Q: What chemical problem does this site pose for a binder?

A: The target is a serine dehydratase-like alpha subunit domain-containing protein from Bacillota. Its largely helical site mixes nonpolar and aromatic side chains with charged ones, so a binder must cover the greasy patches without leaving buried charges unpaired. Every structure and binding outcome here is a computed prediction, and nothing is measured.

Q: The target sequence is: MNGCELPVVINSGSGNQGITCSIPVIEYAKELKASKEKLYRALALSNLTSIHQKHGIGTLSAYCGAVSAGAGAGAGIAYLTDGSFEAVEHTVVNTLAIVSGIVCDGAKASCAAKIASSVDAAIMGLSMYKDGQAFHGGDGIVMNNIEETIKGISKIGKDGMRETNNEIIKLMVENH

The starting 64-residue minibinder is: PETLFQIFTRALIGEPDSPDSLEELEKIVDGFDDDDDDDDDDDDNEDFKEEAREFLEDLRELFQ

Predicted complex (target, then binder):
């Protein structure tokens, strides 16, 4: 079966749009034979979640955007496979708890792997939720809800990764 | 106790009183922008709304 009917959504970079978390969501929707409306909702949820995190965490940080893309993919997948608010929220929080330490080093070669790793973490986070193993407030950097967790990660990325960013730049300049 | 994440997520997953159609969802994004004259200087919600609106317009065109 060739399955090539896909209305590909991806704006691969020209203009103002990157839907970086969409491919895993599209593949889950195809596997589940989701309706066109359910795919639309899943893509919207995935991308709005990623955008929300991007603006909550801020720019000019060593914190890697692949994490936000992975968490967004996790939200869409949780919707497609479970559909409850709790599944979505816990999947996103679990993803952030697992991979928020990934740093941005500007290397194109590793970017795809960081995105894939973050998506794998999101899938693990959904599986953990289904097993009753969600992270909760007080578990390391996880706060009482997703908004407070994002605020904590924003402080880590802005203030805590200042030395990390400086060292990354130094390595790139030194060229050893 | 309604956060921005709660608002758009509940609308998108279809909980009670959530939008029934793609057009209603787009109106919810527009409604984030509602109101009022008093602005907080630090309103990250406006940057979210702008990028979200642009994304949803692009998505709607792809699903036409």

All mutations are in the binder. What do F5L, D58T and R60Y do in the opening round?

A: Binder Phe5, in helix 1, lies against target Phe85, Glu89 and Ile146. In helix 3, Asp58 has no steady partner and Arg60 grazes target Tyr40. The variant ranks far lower, so the starting design remains the parent, the best so far. No reliable pose emerges to show why.

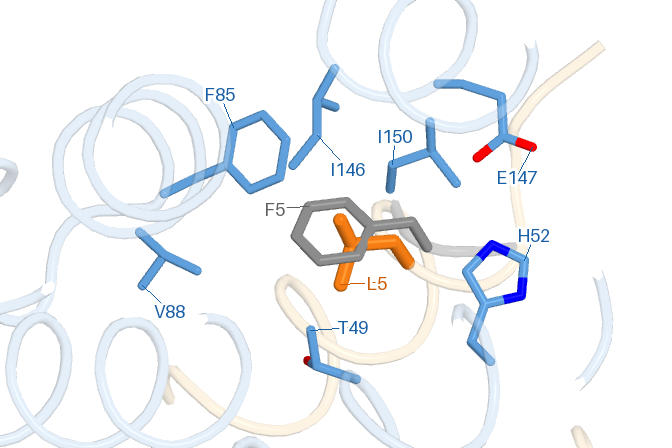
F5L is shown near target Phe85, Ile146 and Glu147, with the old side chain gray, the new one orange and target residues blue. Here and below, any dashes link polar atoms that lie close in one sampled model; only those that persist from model to model count as bonds in the text.

Q: What about T3G, L12V and S18V?

A: Binder Thr3 rests on target Glu147, Leu12 meets target Arg41, Ala44 and Leu45, and Ser18 in helix 2 has no regular contact. Predicted binding is improved, and this becomes the parent. Gly3 nearly lets go, Val12 reaches target Tyr79, and Val18 covers target Glu37 and Tyr40, with a backbone hydrogen bond to Glu37. That added coverage may explain the gain.

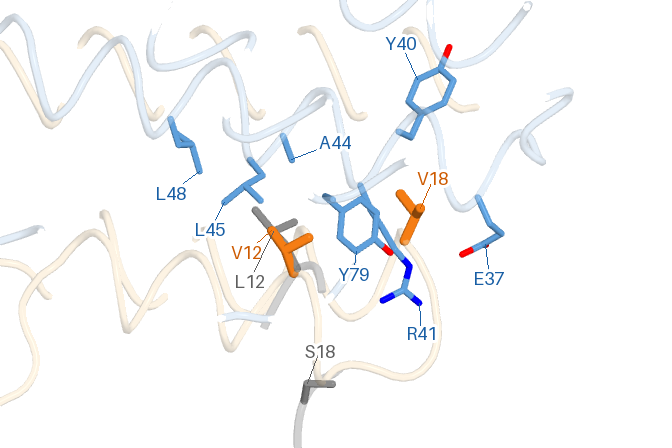
L12V and S18V appear with target Glu37, Tyr40, Arg41 and Tyr79.

Q: How do F8M, D40L and D44Q fare?

A: Binder Phe8 touches target Leu48, loop residue Asp40 has no steady partner, and Asp44 forms a salt bridge with target Lys158. The variant outperforms the parent in silico and replaces it. Met8 keeps its contact, Leu40 brushes target His55 and Gly56, and Gln44 hydrogen-bonds to target Lys158 and the His55 backbone. An amide can both donate and accept hydrogen bonds, which may suit this spot.

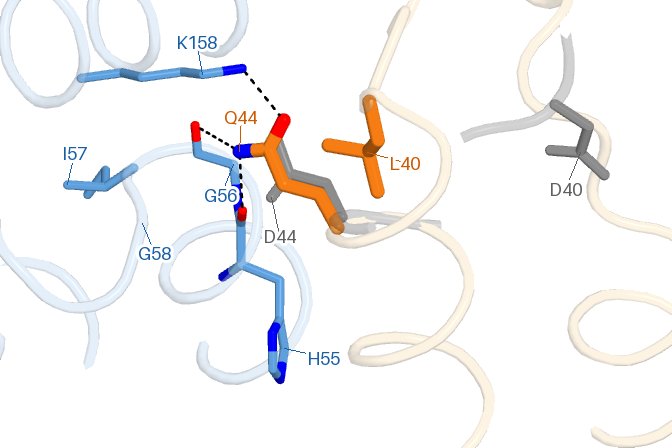
D44Q and D40L are drawn beside target His55, Gly56 and Lys158.

Q: Next come L4V, F5L and F48W.

A: Binder Leu4 meets target His52, Phe5 spans a patch including target Thr49, Val92, Ile146 and Ile150, and Phe48 covers target Ile51, His52 and His55. This ranks far worse, and the parent stays. Val4 retains His52, but Leu5 loses much of its patch and Trp48 loses Ile51, suggesting a poorer nonpolar fit.

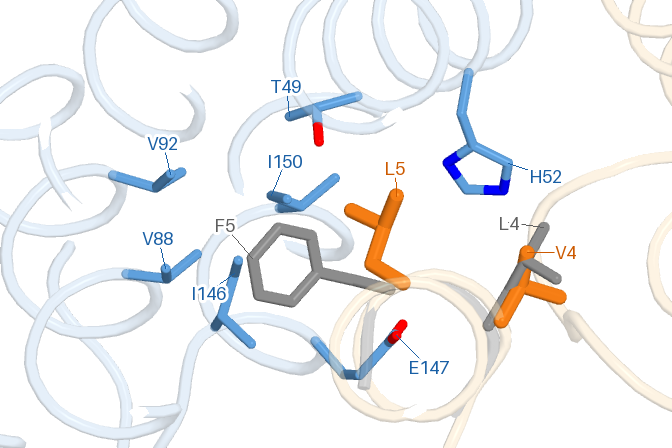
F5L and L4V are shown with target His52, Ile146 and Ile150.

Q: And F5M, E51D and F63A?

A: Besides Phe5 on its patch, this alters binder Glu51, which touches target Ile51 and bonds with Lys54 and His55, and binder Phe63, which lies on target Lys36 and Tyr40. The set is expected to reduce affinity and is dropped. Met5 keeps part of the patch, Asp51 keeps the polar bonds but loses Ile51, and Ala63 loses Lys36. Less buried surface may be the cost.

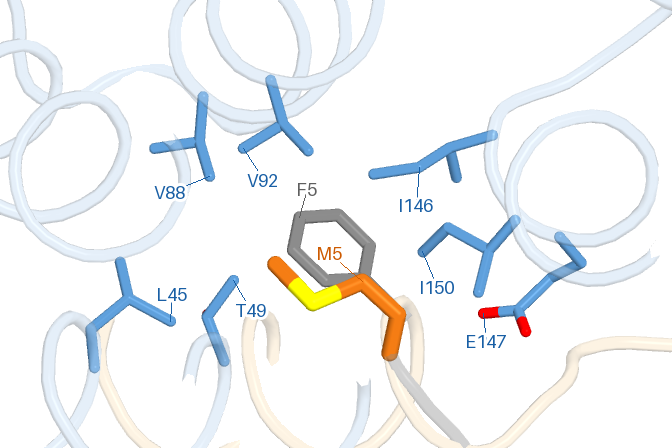
F5M appears among target Thr49, Ile146 and Ile150.

Q: What happens with L40F, Q44F and F48L?

A: Binder Leu40 skims target His55 and Gly56, Gln44 bonds to target His55 and Lys158, and Phe48 covers target Ile51 and both histidines. Predicted binding is sharply reduced, leaving the parent in place. The pose is uncertain, though a phenyl ring at position 44 cannot supply the amide's hydrogen bonds.

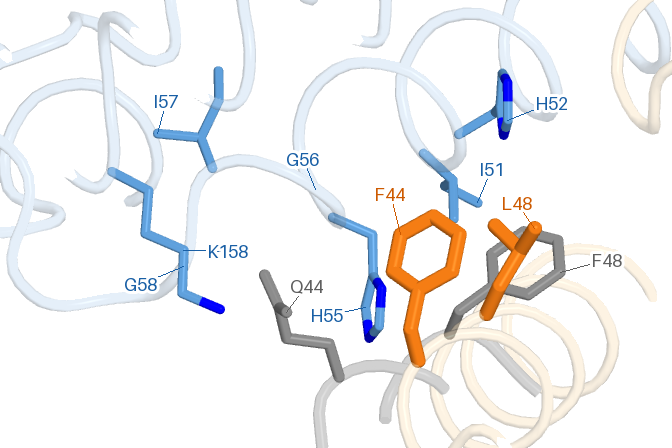
Q44F and F48L are drawn with target Ile51, His52, His55 and Lys158.

Q: Consider I13R, D41E and Q44M.

A: Binder Ile13 sits against target Tyr79 and Phe85, while Asp41 and Gln44 both engage target Lys158. The variant underperforms badly in silico and is discarded. It has no dependable pose, but putting a charge in place of a nonpolar contact and removing the amide are plausible costs.

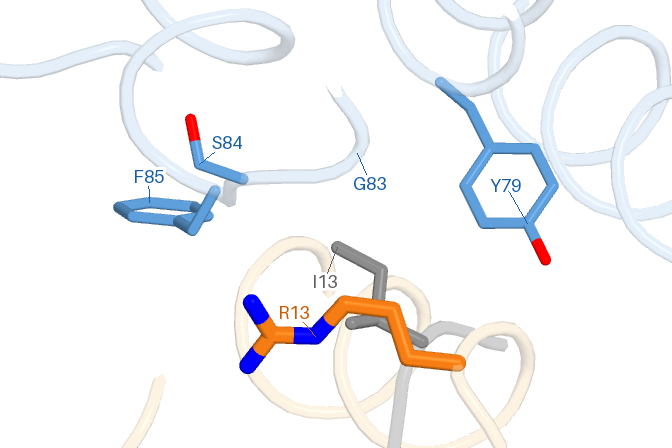
I13R is shown beside target Tyr79 and Phe85.

Q: What of I13V, D17A and D37E?

A: Binder Ile13 meets those same target rings, Asp17 grazes target Glu37 and Arg41, and Asp37 has no steady partner. The result ranks far lower, so the parent holds. Val13 keeps both rings, Ala17 makes no regular contact, and binder Glu37 approaches target Glu147. Repulsion between those acids may contribute.

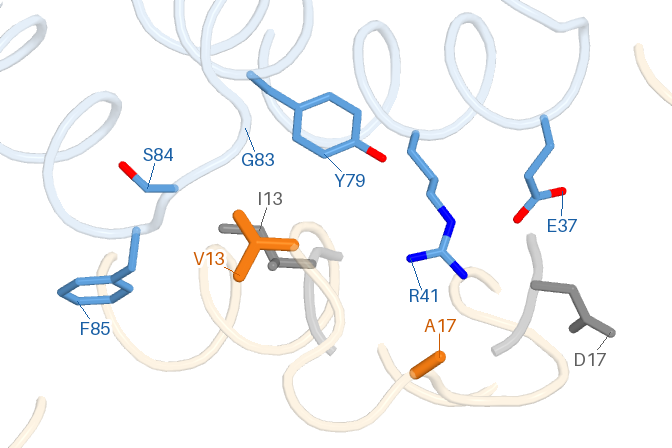
I13V and D17A appear with target Glu37, Arg41, Tyr79 and Phe85.

Q: How about V18N, Q44L and E51L?

A: Binder Val18 covers target Glu37 and Tyr40, while Gln44 and Glu51 bond to target Lys54, His55 and Lys158 between them. A large drop in affinity is expected, and none is kept. Asn18 trades its coverage for a backbone hydrogen bond to target Arg41, and both leucines lose the polar bonds. Polarity seems misplaced in both regions.

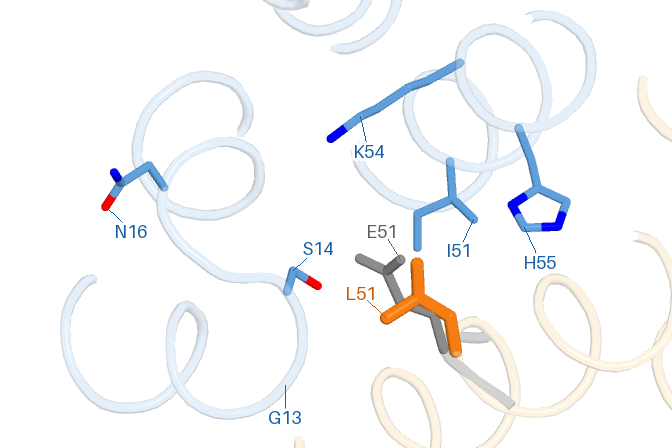
E51L is drawn near target Ile51, Lys54 and His55.

Q: Then L25F, F55A and L59F?

A: Binder Leu25 touches target Leu48. In helix 3, Phe55 spans target Ile10, Ala44, Asn47, Leu48 and Ile51, and Leu59 meets target Tyr40, Leu43 and Ala44. This ranks much worse and is set aside. No trustworthy pose results; alanine may leave a cavity while the added rings crowd their neighbours.

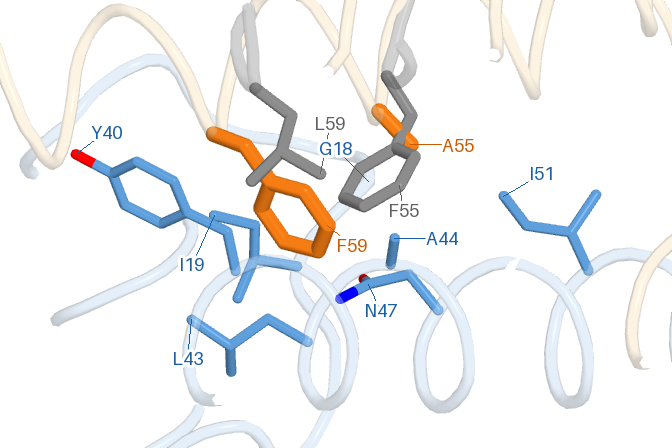
L59F and F55A are shown with target Tyr40, Leu43, Ala44 and Asn47.

Q: What do F5I, F63V and Q64A give?

A: Binder Phe5 occupies the patch around target Ile146, Phe63 lies on target Lys36 and Tyr40, and Gln64 brushes that lysine. The variant ranks lower, and the parent is retained. Ile5 gives up target Thr49 and Val92 while gaining His52, and neither Val63 nor Ala64 holds target Lys36. A shorter reach at the binder's end may hurt.

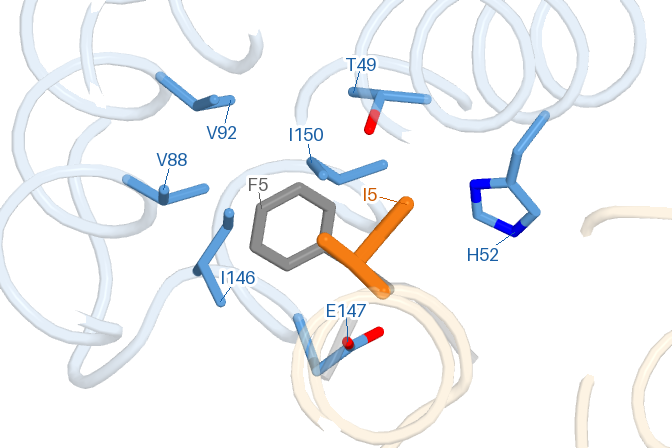
F5I appears with target Thr49, His52, Ile146 and Ile150.

Q: And R10K, Q44R and L59Y?

A: Binder Arg10 leans on target Phe85, Gln44 bonds to target His55 and Lys158, and Leu59 meets target Tyr40, Leu43 and Ala44. Predicted binding is greatly reduced, so these are dropped. The pose shifts: Lys10 keeps its contact, Arg44 loses Lys158, and Tyr59 exchanges Leu43 for a hydrogen bond to target Asn47. Like charges at Lys158 or the ring's bulk could be responsible.

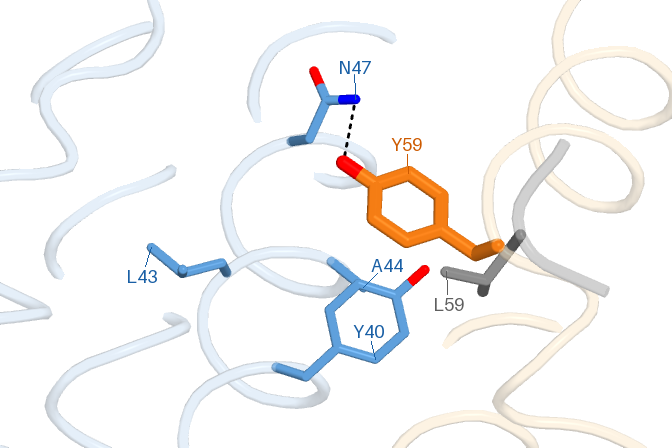
L59Y is drawn with target Tyr40, Leu43, Ala44 and Asn47, the old binder laid onto the new pose.

Q: What follows from V18A, F55Y and L59I?

A: Binder Val18 covers target Glu37 and Tyr40, while Phe55 and Leu59 share target Ala44. The variant ranks far below the parent, which stays. Ala18 disengages, Tyr55 hydrogen-bonds to target Asn47 and the Leu43 backbone, and both it and Ile59 leave Ala44. The new bonds apparently do not repay the lost nonpolar contact.

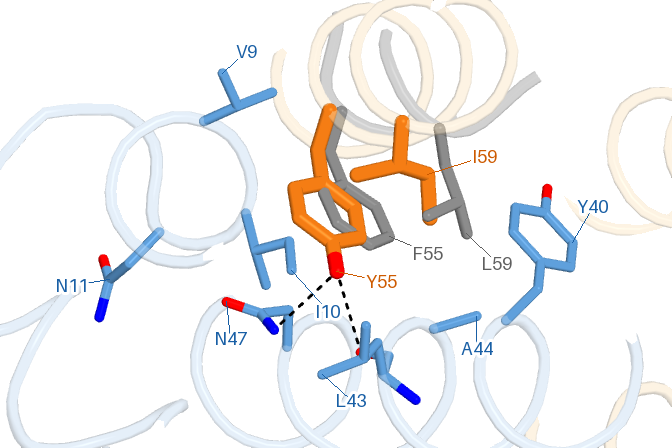
F55Y and L59I are shown with target Tyr40, Leu43, Ala44 and Asn47.

Q: How do P1S, F5M and D38G compare?

A: Binder Pro1 and Asp38 have no steady partners, and Phe5 fills the patch around target Ile146. This ranks higher and becomes the parent. Ser1 stays free, Met5 meets target Thr49, Ile146 and Glu147, and Gly38 grazes target Lys151. Binder Leu4 gains a backbone hydrogen bond to Glu147. A more flexible, less acidic loop may help. F5M also appears in a lower-ranked variant, so its own contribution is unclear.

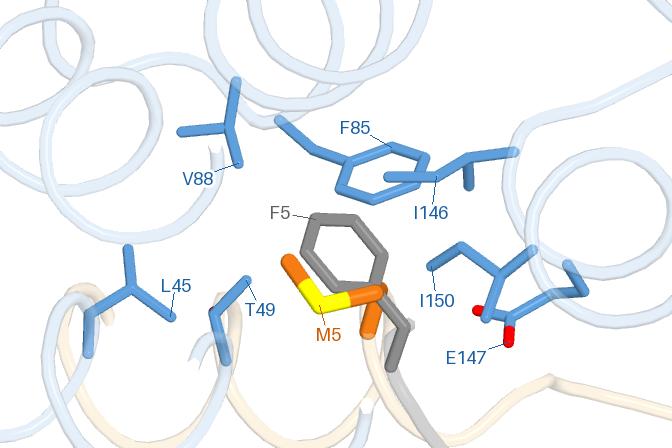
F5M appears beside target Thr49, Ile146 and Glu147.

Q: What about V12Y, F55Q and F63Y?

A: Binder Val12 touches target Arg41 and Tyr79, Phe55 covers target Ala44, Asn47 and Ile51, and Phe63 meets target Lys36, Glu37 and Tyr40. The set is expected to reduce affinity greatly and is not kept. With the pose unresolved, crowding at position 12 and lost nonpolar surface at 55 are only guesses.

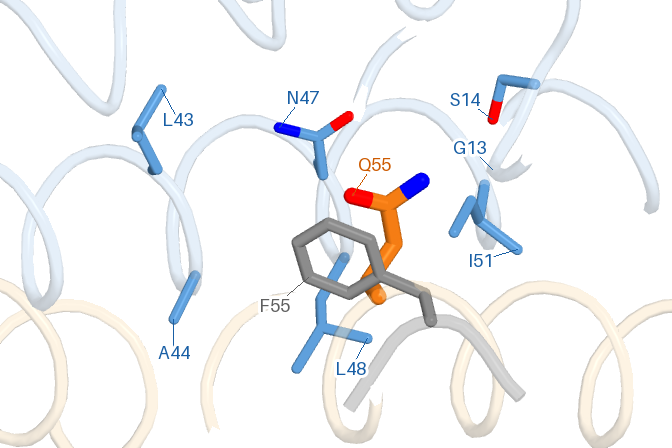
F55Q is laid onto the parent's pose near target Ala44, Asn47 and Ile51.

Q: Now D47P, L56A and D58E?

A: In binder helix 3, Asp47 rests on target His55, Leu56 touches target Leu48, and Asp58 skims target Ser12. The variant underperforms heavily in silico, and the parent stands. No reliable pose is found; proline could disturb the helix, and alanine offers less nonpolar surface.

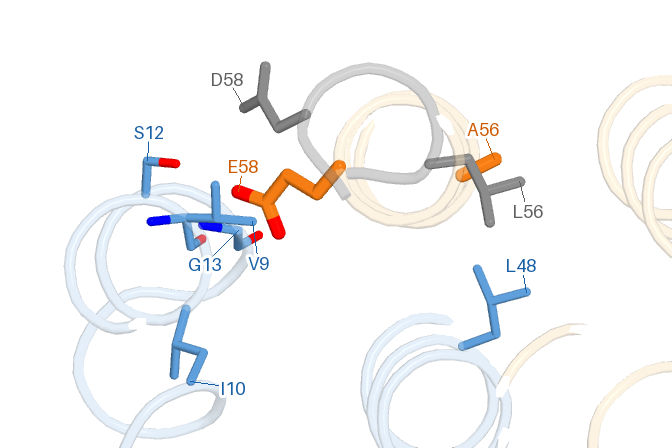
D58E and L56A are laid onto the parent's pose near target Ser12 and Leu48.

Q: What comes of Q6I, V18L and A52V?

A: Binder Gln6 meets target Phe85, Val18 covers target Glu37 and Tyr40, and Ala52 grazes target Leu48 and Ile51. This ranks worse and is dropped. Ile6 adds target Ile146, Leu18 adds Arg41 and Val52 settles against Leu48, while binder Val12 and Ile13 each lose a partner. The contacts do not clearly explain the decline.

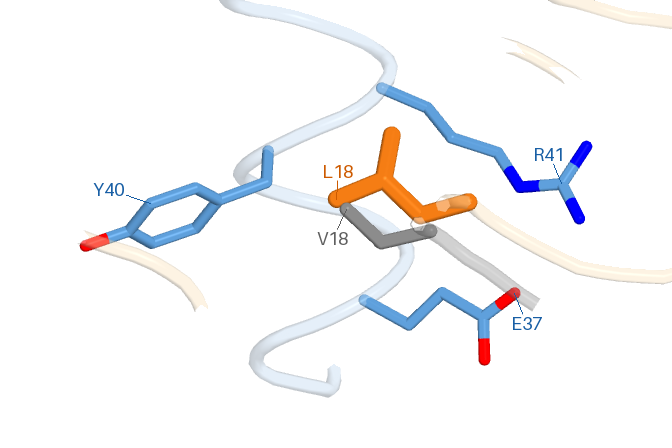
V18L is drawn with target Glu37, Tyr40 and Arg41.

Q: And P16Y, L40Y and L59V?

A: Binder Pro16 hydrogen-bonds through its backbone to target Arg41, Leu40 rests on target Gly56, and Leu59 meets target Tyr40 and Ala44. Predicted binding is much reduced, so the parent remains. The pose is too uncertain to separate altered loops from a shorter side chain at 59.

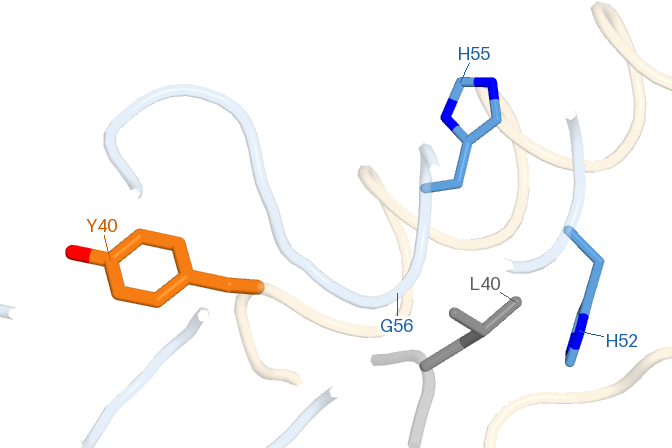
L40Y is laid onto the parent's pose near target His52, His55 and Gly56.

Q: What do M8Y, F48V and F55N do?

A: Binder Met8 touches target Leu48, Phe48 covers target Ile51, His52 and His55, and Phe55 spans target Ala44, Asn47 and Ile51. The variant ranks far lower and is discarded. In a shifted pose, Tyr8 hydrogen-bonds to the target backbone and Asn55 to target Asn47, while Val48 retains only His55. Losing both phenylalanines probably outweighs those bonds.

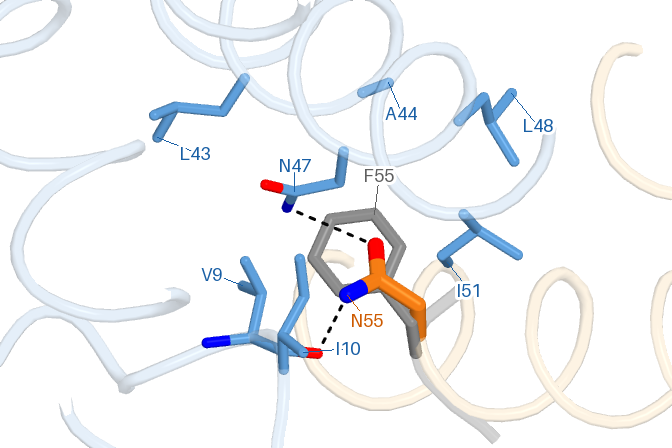
F55N is shown with target Ala44, Asn47 and Ile51.

Q: Which design is best overall?

A: The one carrying T3G, L12V, S18V, F8M, D40L, D44Q, P1S, F5M and D38G. It ranks far higher than the start, with a confidently predicted interface. Its sequence is: SEGLMQIMTRAVIGEPDVPDSLEELEKIVDGFDDDDDGDLDDDQNEDFKEEAREFLEDLRELFQ

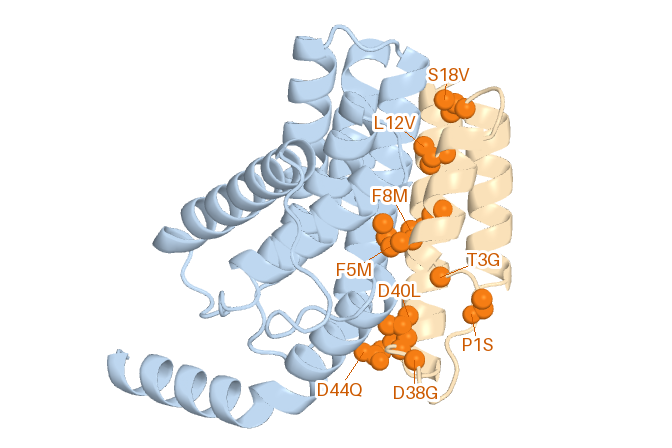
The final complex is shown with the target pale blue, the binder pale orange and side chains that differ from the start as orange spheres.

Q: So what does this target want from a binder?

A: Mutations always come in groups, so individual preferences are inferences. The predictions favor a nonpolar face on binder helix 3: Phe48, Phe55, Leu59 and Phe63, along the target helix from Lys36 to His55. Every variant replacing one of them ranks lower.

Elsewhere they favor binder Met5 or Phe5 near target Ile146, backbone hydrogen bonds to target Glu147 and Arg41, and moderate nonpolar side chains: Met8 at target Leu48, Val12 and Ile13 at Tyr79, and Val18 at Glu37 and Tyr40. The target's Lys54, His55 and Lys158 appear to want polar partners, supplied by binder Asp41, Gln44 and Glu51.

The predictions argue against shrinking the helix 3 rings, putting an aromatic at binder position 59, making positions 44 or 51 nonpolar, bringing like charges together, and trading nonpolar coverage for extra hydrogen bonds.